Sequence changes in a minibinder against a Uma2 family endonuclease

The binder covers a surface of the Kitasatospora purpeofusca Uma2 family endonuclease made up of a helix, neighbouring strands and adjoining loops, where hydrophobic and charged side chains lie close together. All structures and outcomes described here are computed predictions, plausible but not verified by measurement.

Target sequence: MSSVVLGLPERSRVEVIGGEFVVAPYPPVVHAAIRSDLHEGLFRAESRDEGFPWQVLQHVGVDLAEVWDGYCPDLVLVSAEVDLLESAEDRYLRPDEISLVAEVTAYPGAHNDRRPVSGKPTKWSGYARSGVPCYLLVDRDPRQPGVTLFGEPNKAEAAYRTLG

Starting binder, 80 residues: MAFLNLNKDGVITLEDFKEFYARYAKDNPLLKAVAPVAVLAHHRLMGLDNPRYADALFDEDFDEDFDEDFDEEFRRRRRR

Predicted complex (target, then binder):
């Protein structure tokens, strides 16, 4: 469904986060550049190591059935075992096919990429509750920029540990 | 250690990366693949891009002389 038909900003994407529709415009050039940097780095890692057991995808829908949510992460590592072209029918990824999700923050809505502060679900907590093993957060907040790699999800608490 | 929580402390030197790698990443294929990408993303946010440093992160046989010179320059630039 076109975002124009729904009265949304012309270049929008829609996610369901904590059961609510969240609408964001496509992000600015710097966000896309960082996302491309992540993919390039993973391609270099793949080229170095022929036993690289993942496929890298960008901007793909993920169906989080356990929490009734749907996200569109910036980048995902999918198990190499998944045949991406076997089915001719449209489908979204399931959490059990994903080894890592990466999100690069943009505005508005950067809080949805982070650990919840108000008890309200975010994508961080939704991925953890769904058992996605790793979450890479590239936080572009100019006051406190940073990159955090999270892992070891605790599904019951909908939370990750910082890996380090 | 908050190596991969890179929120405040600026530069991640090759020495820091080697320490993280030896402690956490070398026996974890996912972390091995992702750690250098995370460091490069951090440096991108800080305006510290360096192709030679990027190459070194993916080279298992690091050039010891090159590493020491680069880390020292990185530390000087961080103080600016």
């Amino acid at each position: 469904m076109s975002s124009v038909v729904l009265g949304l900003p012309e270049r929008s994407r829609v996610e369901v986060i904590g059961g609510e529709f969240v609408v964001a415009p496509y992000p600015p050039v710097v966000h896309a550049a960082i996302r491309s940097d992540l993919h390039e780095g993973l391609f270099r890692a793949e080229s170095r190591d022929e036993g690289f057991p993942w496929q890298v995808l960008q901007h793909v829908g993920v169906d989080l059935a356990e929490v009734w949510d749907g996200y569109c992460p910036d980048l995902v590592l999918v198990s190499a075992e998944v045949d991406l072209l076997e089915s001719a029918e449209d489908r979204y990824l399931r959490p059990d096919e994903i080894s890592l999700v990466a999100e690069v923050t943009a505005y508005p809505g950067a809080h949805n990429d982070r650990r919840p502060v108000s008890g309200k679900p975010t994508k961080w907590s939704g991925y953890a509750r769904s058992g996605v093993p790793c979450y890479l957060l590239v936080d572009r907040d100019p006051r406190q920029p940073g990159v955090t790699l999270f892992g070891e999800p605790n599904k019951a608490e909908a939370a990750y540990r910082t890996l380090g | 250690m908050a190596f991969l929580n890179l929120n405040k402390d600026g530069v991640i030197t090759l020495e820091d990366f080697k320490e993280f790698y030896a402690r956490y990443a070398k026996d974890n294929p996912l972390l091995k693949a992702v750690a250098p990408v995370a460091v490069l993303a951090h440096h991108r946010l800080m305006g510290l891009d360096n192709p030679r440093y990027a190459d070194a992160l993916f080279d298992e046989d690091f050039d010891e002389d090159f590493d020491e010179d680069f880390d020292e320059e990185f530390r000087r630039r961080r103080r600016r």

At the start, L4 and L6 in the binder's first strand form backbone hydrogen bonds with target L149 and V147. Its second helix lays L30, V34, V37 and L45 against the target, and its third sets D55 and F58 against the target helix. Each mutant derives from the best design so far, called the parent.

Mutant 1 carries L6->P and N7->D. The predicted hold on the target is neither tighter nor looser. Binder L6 bonds to and rests against target V147, whereas proline, which has no amide hydrogen, keeps no stable contact. Binder position 7 loses its faint contacts, and L4 its bond to target L149. Binder L31 gains target L163, but the contacts do not readily explain why these losses are tolerated. The parent is retained.

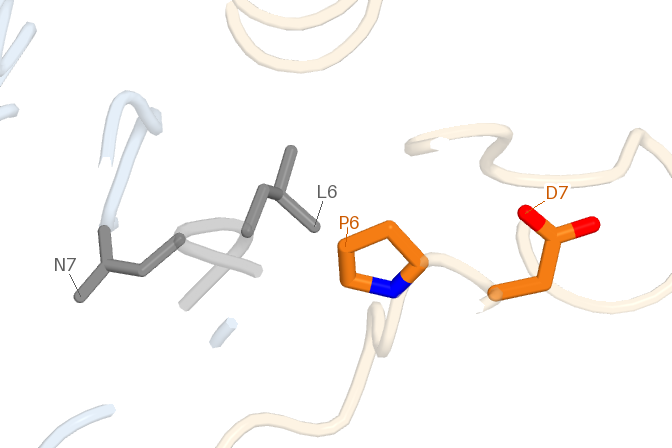
L6->P and N7->D with the parent overlaid on the new pose, old side chains gray and new ones orange; target residues, blue in other close-ups, are too distant to draw. In every panel, a dashed line is a polar contact in that particular model; some don't hold up in repeat predictions, and the text doesn't count them.

Mutant 2, with V34->L and F58->H, will presumably bind far more weakly than the parent. Binder V34 normally sits against target L100 and L149, and F58 against target G41, R44 and A45. The mutant cannot be placed reliably on the target. Leucine may crowd a snug site, or the more polar histidine may cover the helix poorly. Neither change is kept.

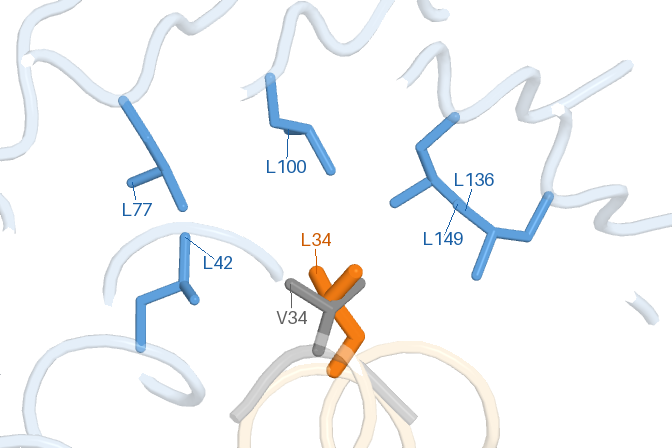
V34->L among target L42, L77, L100, L136 and L149.

Relative to the parent, A2->L and D59->E in mutant 3 make the modelled interaction stronger. Binder A2 has no lasting contact, but L2 forms a backbone hydrogen bond with target G151. Further along, binder N5 bonds to target T148 and binder K8 to the backbone of target P145. Loop position 59 stays free with either acid, so longer strand pairing is the likelier cause, although neither change is tested alone. This mutant becomes the parent.

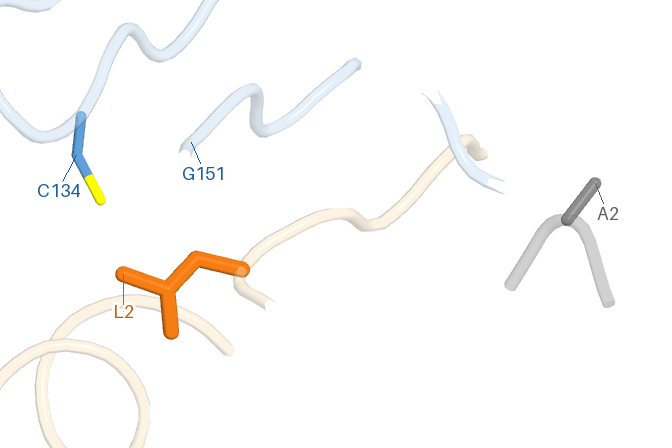
A2->L near target C134 and G151, with the parent overlaid on the new pose.

In mutant 4, K8->Q and E59->W are predicted to hurt binding. Binder Q8 gives up the lysine's backbone bond and packing with target P145, and binder N5 lets go of target T148. Binder W59 now leans on target R48, and M46 on target P145, but these gains apparently do not repay the lost hydrogen bonds. Both changes are dropped.

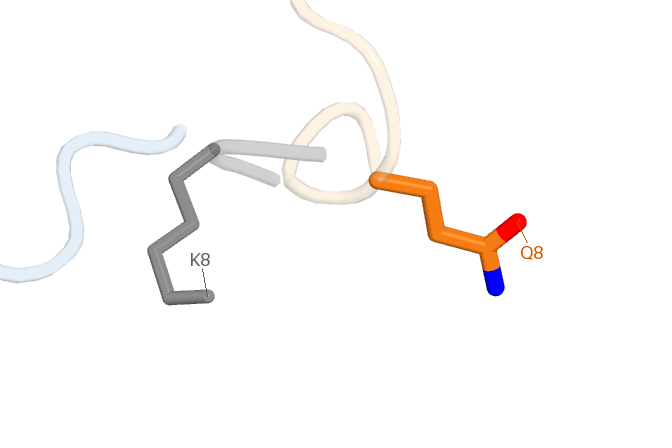
K8->Q with the parent overlaid on the new pose and no target residue near enough to draw.

What L2->I and K32->R do to computed binding in mutant 5 is strengthen it. Binder position 2 trades its backbone bond to target G151 for packing against T148 and F150, and binder F3 gains target E152. Isoleucine's beta-branched shape generally suits strands. In the second helix, binder K32 only grazes target D49, whereas R32 forms a salt bridge with it and a backbone hydrogen bond to target R48, despite their shared positive charge. Either change could contribute, and both are carried forward.

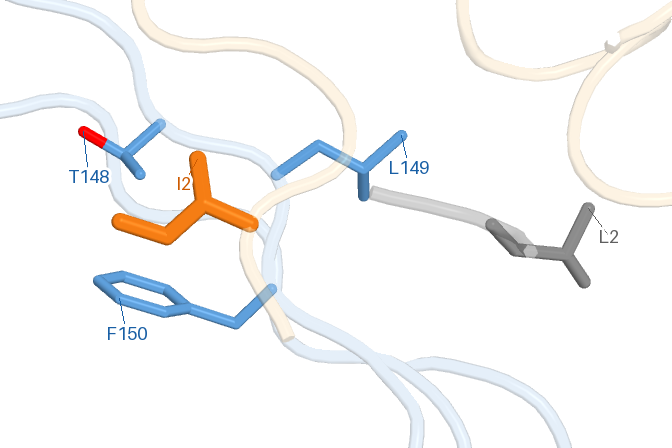
L2->I beside target T148, L149 and F150, with the parent overlaid on the new pose.

Mutant 6 carries N5->D and A54->V. The expected hold on the target is looser. Binder D5 loses the asparagine's hydrogen bond to target T148, perhaps because aspartate lacks a side-chain donor, and binder K8 disengages from target Q144 and P145. Binder position 54 only brushes target R44 with either residue. New packing by binder L40 and M46 does not seem to compensate, and the parent stands.

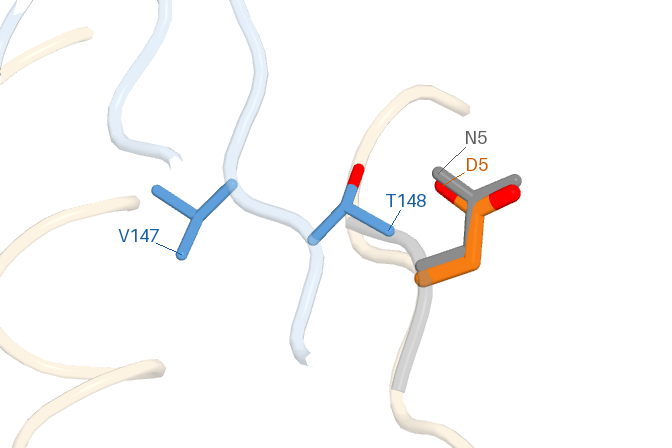
N5->D beside target V147 and T148.

Mutant 7, with F3->Y and D55->A, will presumably bind on a par with the parent. Binder Y3 keeps the backbone bond to target L149 and adds a hydrogen bond to E152, while binder A55 forfeits the salt bridge to target R44. The gain and loss may cancel, or both may be small. The parent is unchanged.

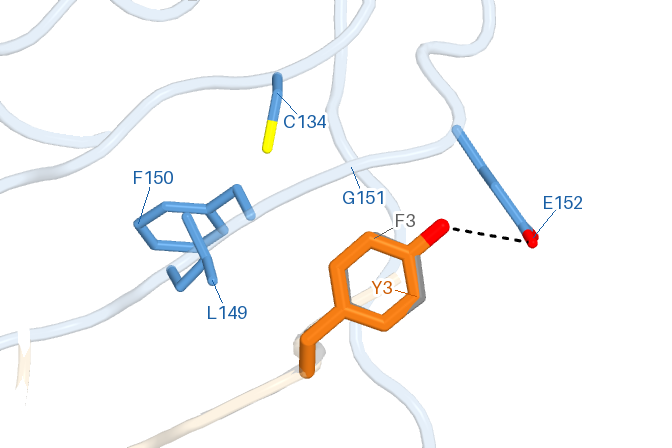
F3->Y with target C134, L149, F150, G151 and E152.

Relative to the parent, binder changes L31->I and R44->E in mutant 8 make the predicted interaction stronger. Binder position 31 skims target L149 before and after, and now also C134. Binder E44 still lies against target I34, but replaces a salt bridge to target D37 with packing that brings two negative charges together. Binder F58 also loses target G41. The contacts do not explain the improvement. Both changes pass into the parent.

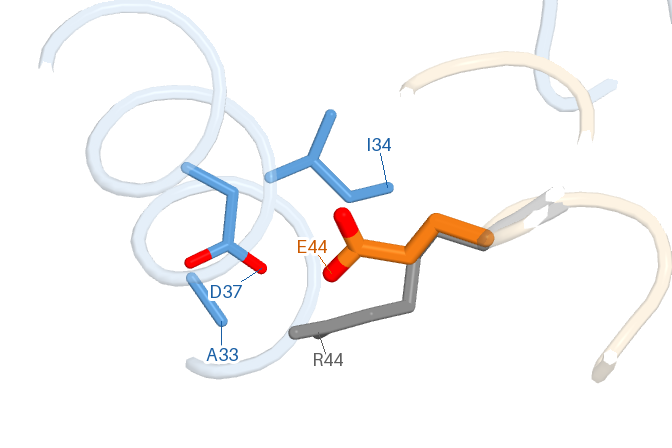
Binder R44->E beside target A33, I34 and D37.

In mutant 9, V37->R and E44->P are expected to hurt binding severely. In the parent, binder V37 nestles against target L38, G41 and L42, and binder E44 against target I34 and D37. No reliable arrangement emerges for the mutant. A long, charged arginine probably fits that nonpolar site badly, and proline may distort the binder's second helix. The pair is discarded.

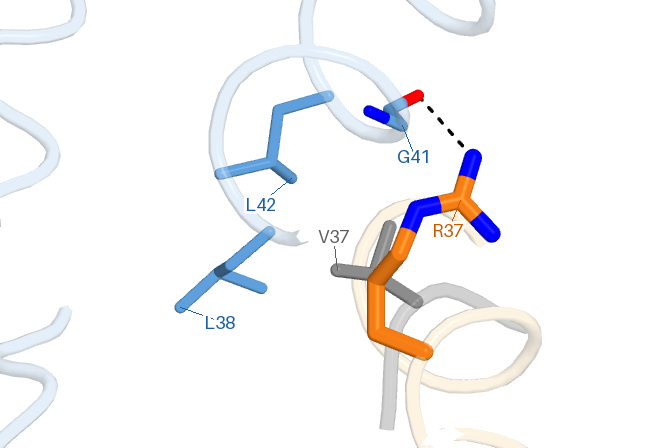
V37->R against target L38, G41 and L42.

What I2->S and E44->R do to modelled binding in mutant 10 is weaken it greatly. The small, polar binder S2 leaves target T148 and F150, and binder M1 and F3 lose their backbone bonds to target G151 and L149. Binder R44 regains its salt bridge to target D37, and binder F20 and H42 add contacts. Earlier parents tolerate this arginine, so the unpaired strand plausibly accounts for much of the loss. The parent is kept.

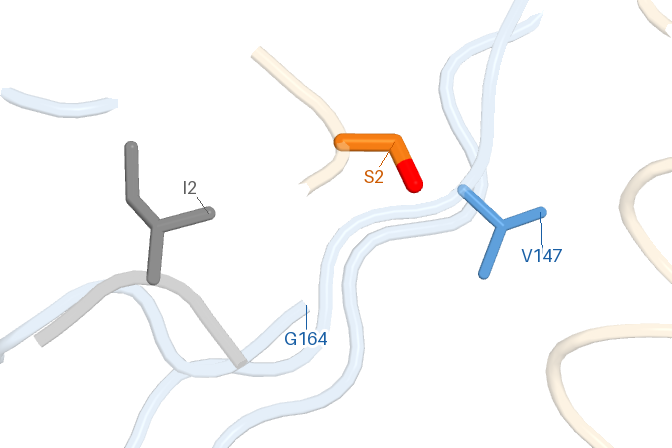
I2->S with target V147 and G164, the parent overlaid on the new pose.

Mutant 11 carries N5->L and L6->V. The computed hold on the target is far looser. Both binder positions disengage, giving up hydrogen bonds to target T148 and V147. The disturbance reaches binder M1, which loses its bond to target G151, and binder I2, which leaves target T148 and F150. Leucine cannot make asparagine's side-chain hydrogen bonds and valine has less reach than leucine, so either may unsettle the strand. Neither is adopted.

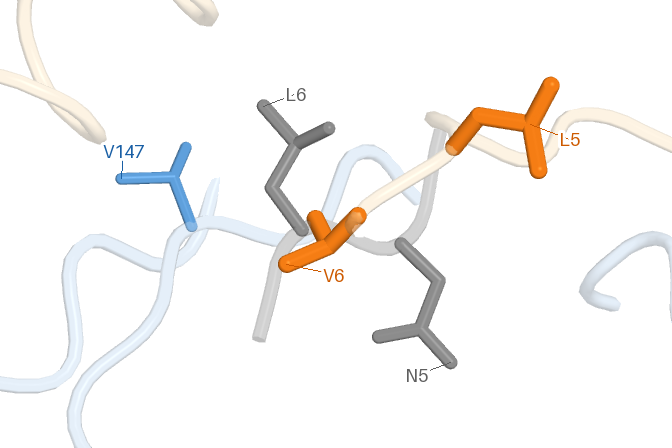
N5->L and L6->V near target V147, with the parent overlaid on the new pose.

Mutant 12, with E44->Y and F58->Q, will presumably bind much more weakly than the parent. Binder Y44 keeps target D37 but loses I34, and binder Q58 retains none of the ring's packing against target R44, A45 and R48. Binder R32 and D55 also lose their bonds to target R48 and R44. As with histidine earlier, a more polar residue at 58 may cover this helix poorly, though neither case isolates it. The parent stays.

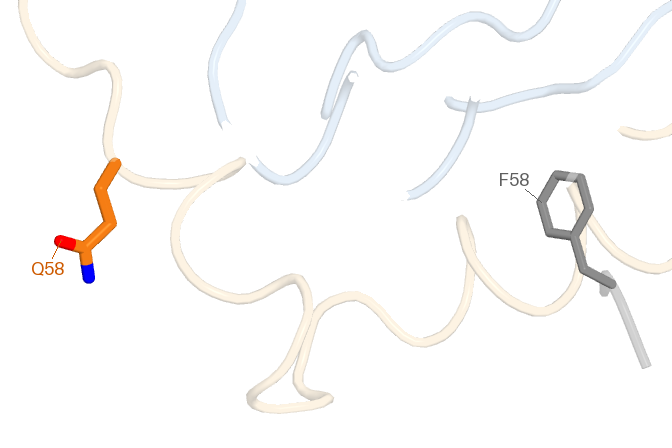
F58->Q with the parent overlaid on the new pose and no target residue within drawing range.

Relative to the parent, E44->Y and L57->E in mutant 13 make the predicted interaction far weaker. Binder E44 originally rests on target I34 and D37, while binder L57, in the third helix, hardly reaches target R48. The mutant has no dependable placement, so its contacts cannot explain the result. The tyrosine shared with mutant 12 is one suspect. Both changes are set aside.

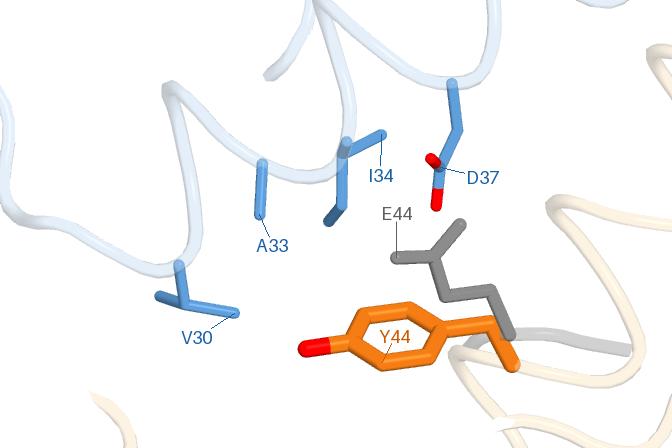
E44->Y beside target V30, A33, I34 and D37.

In mutant 14, L6->V and P29->V are predicted to hurt binding. Binder V29 settles against target W54, which proline only grazes, and binder F20 and Y24 reach target L163. However, binder V6 again loses target V147, while binder M1 and I2 shed contacts along the target strand. Since the P6 mutant also loses V147 without penalty, the wider loosening may matter more than that contact alone. The parent is retained.

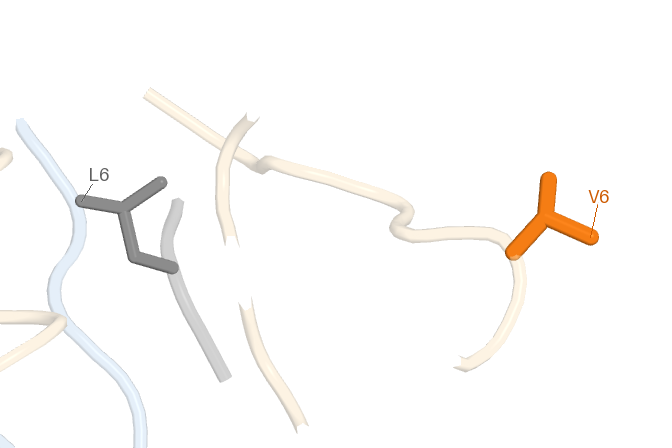
L6->V with the parent overlaid on the new pose and no target residue close enough to show.

What L45->V and E60->H do to expected binding in mutant 15 is weaken it sharply. Binder V45 keeps target P145 and G146 but loses V138 and R140, probably because it is shorter. Binder H60 loses the glutamate's contact with target R48, which pairs with binder E59 instead. Binder M1 and F3 also lose backbone bonds to the target strand. Neither change is kept.

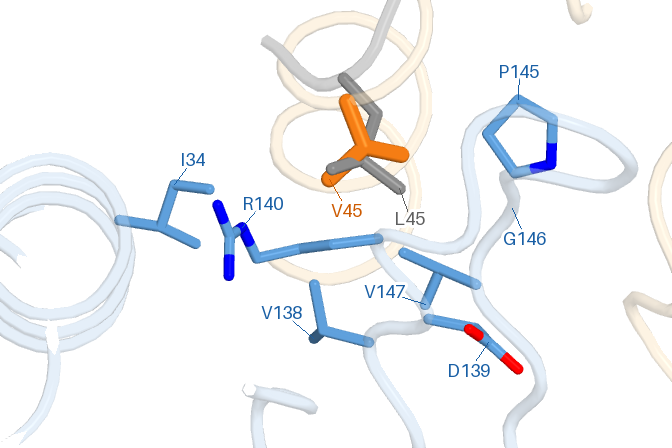
L45->V among target I34, V138, R140, P145 and G146.

Mutant 16 carries R32->K and D71->E. The modelled hold on the target is looser. Binder K32 keeps the positive charge but not the contacts with target R48 and D49, and binder K8 and F58 lose target P145 and R48, respectively. Binder position 71 has no stable contact either way. Together with mutant 5, this suggests that arginine's longer reach and forked tip matter. The parent stands.

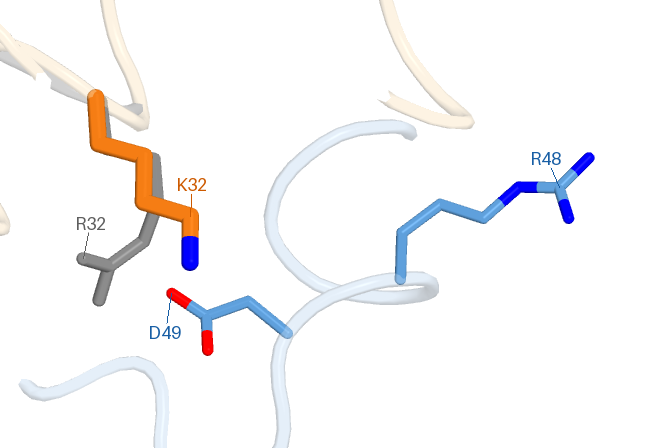
R32->K beside target R48 and D49.

The best design overall is mutant 8, predicted to bind far better than the start. It accumulates A2->I, L31->I, K32->R, R44->E and D59->E.

Final binder: MIFLNLNKDGVITLEDFKEFYARYAKDNPLIRAVAPVAVLAHHELMGLDNPRYADALFEEDFDEDFDEDFDEEFRRRRRR

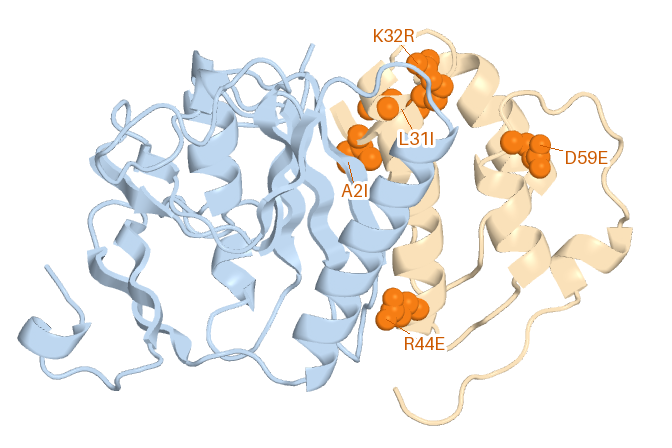
The final complex, with the target pale blue, the binder pale orange and side chains that differ from the start as orange spheres.

The predictions favor a binder whose first strand and following loop pair with the target from P145 to G151. Along it they prefer a hydrophobic isoleucine at binder position 2, an aromatic ring at 3, asparagine at 5, leucine at 6 and lysine at 8. In the binder's helices, nonpolar L30, V34, V37, L45 and F58 supply the packing, and R32 reaches target D49. Glutamate at binder 44 is favored alongside I31, for unclear reasons. Because every change is tested in a pair, the warnings are inferences: avoid a small polar residue at binder position 2, shortening at 6 or 45, extra bulk at 34, charge at 37, proline or tyrosine at 44, and polar replacements at 58.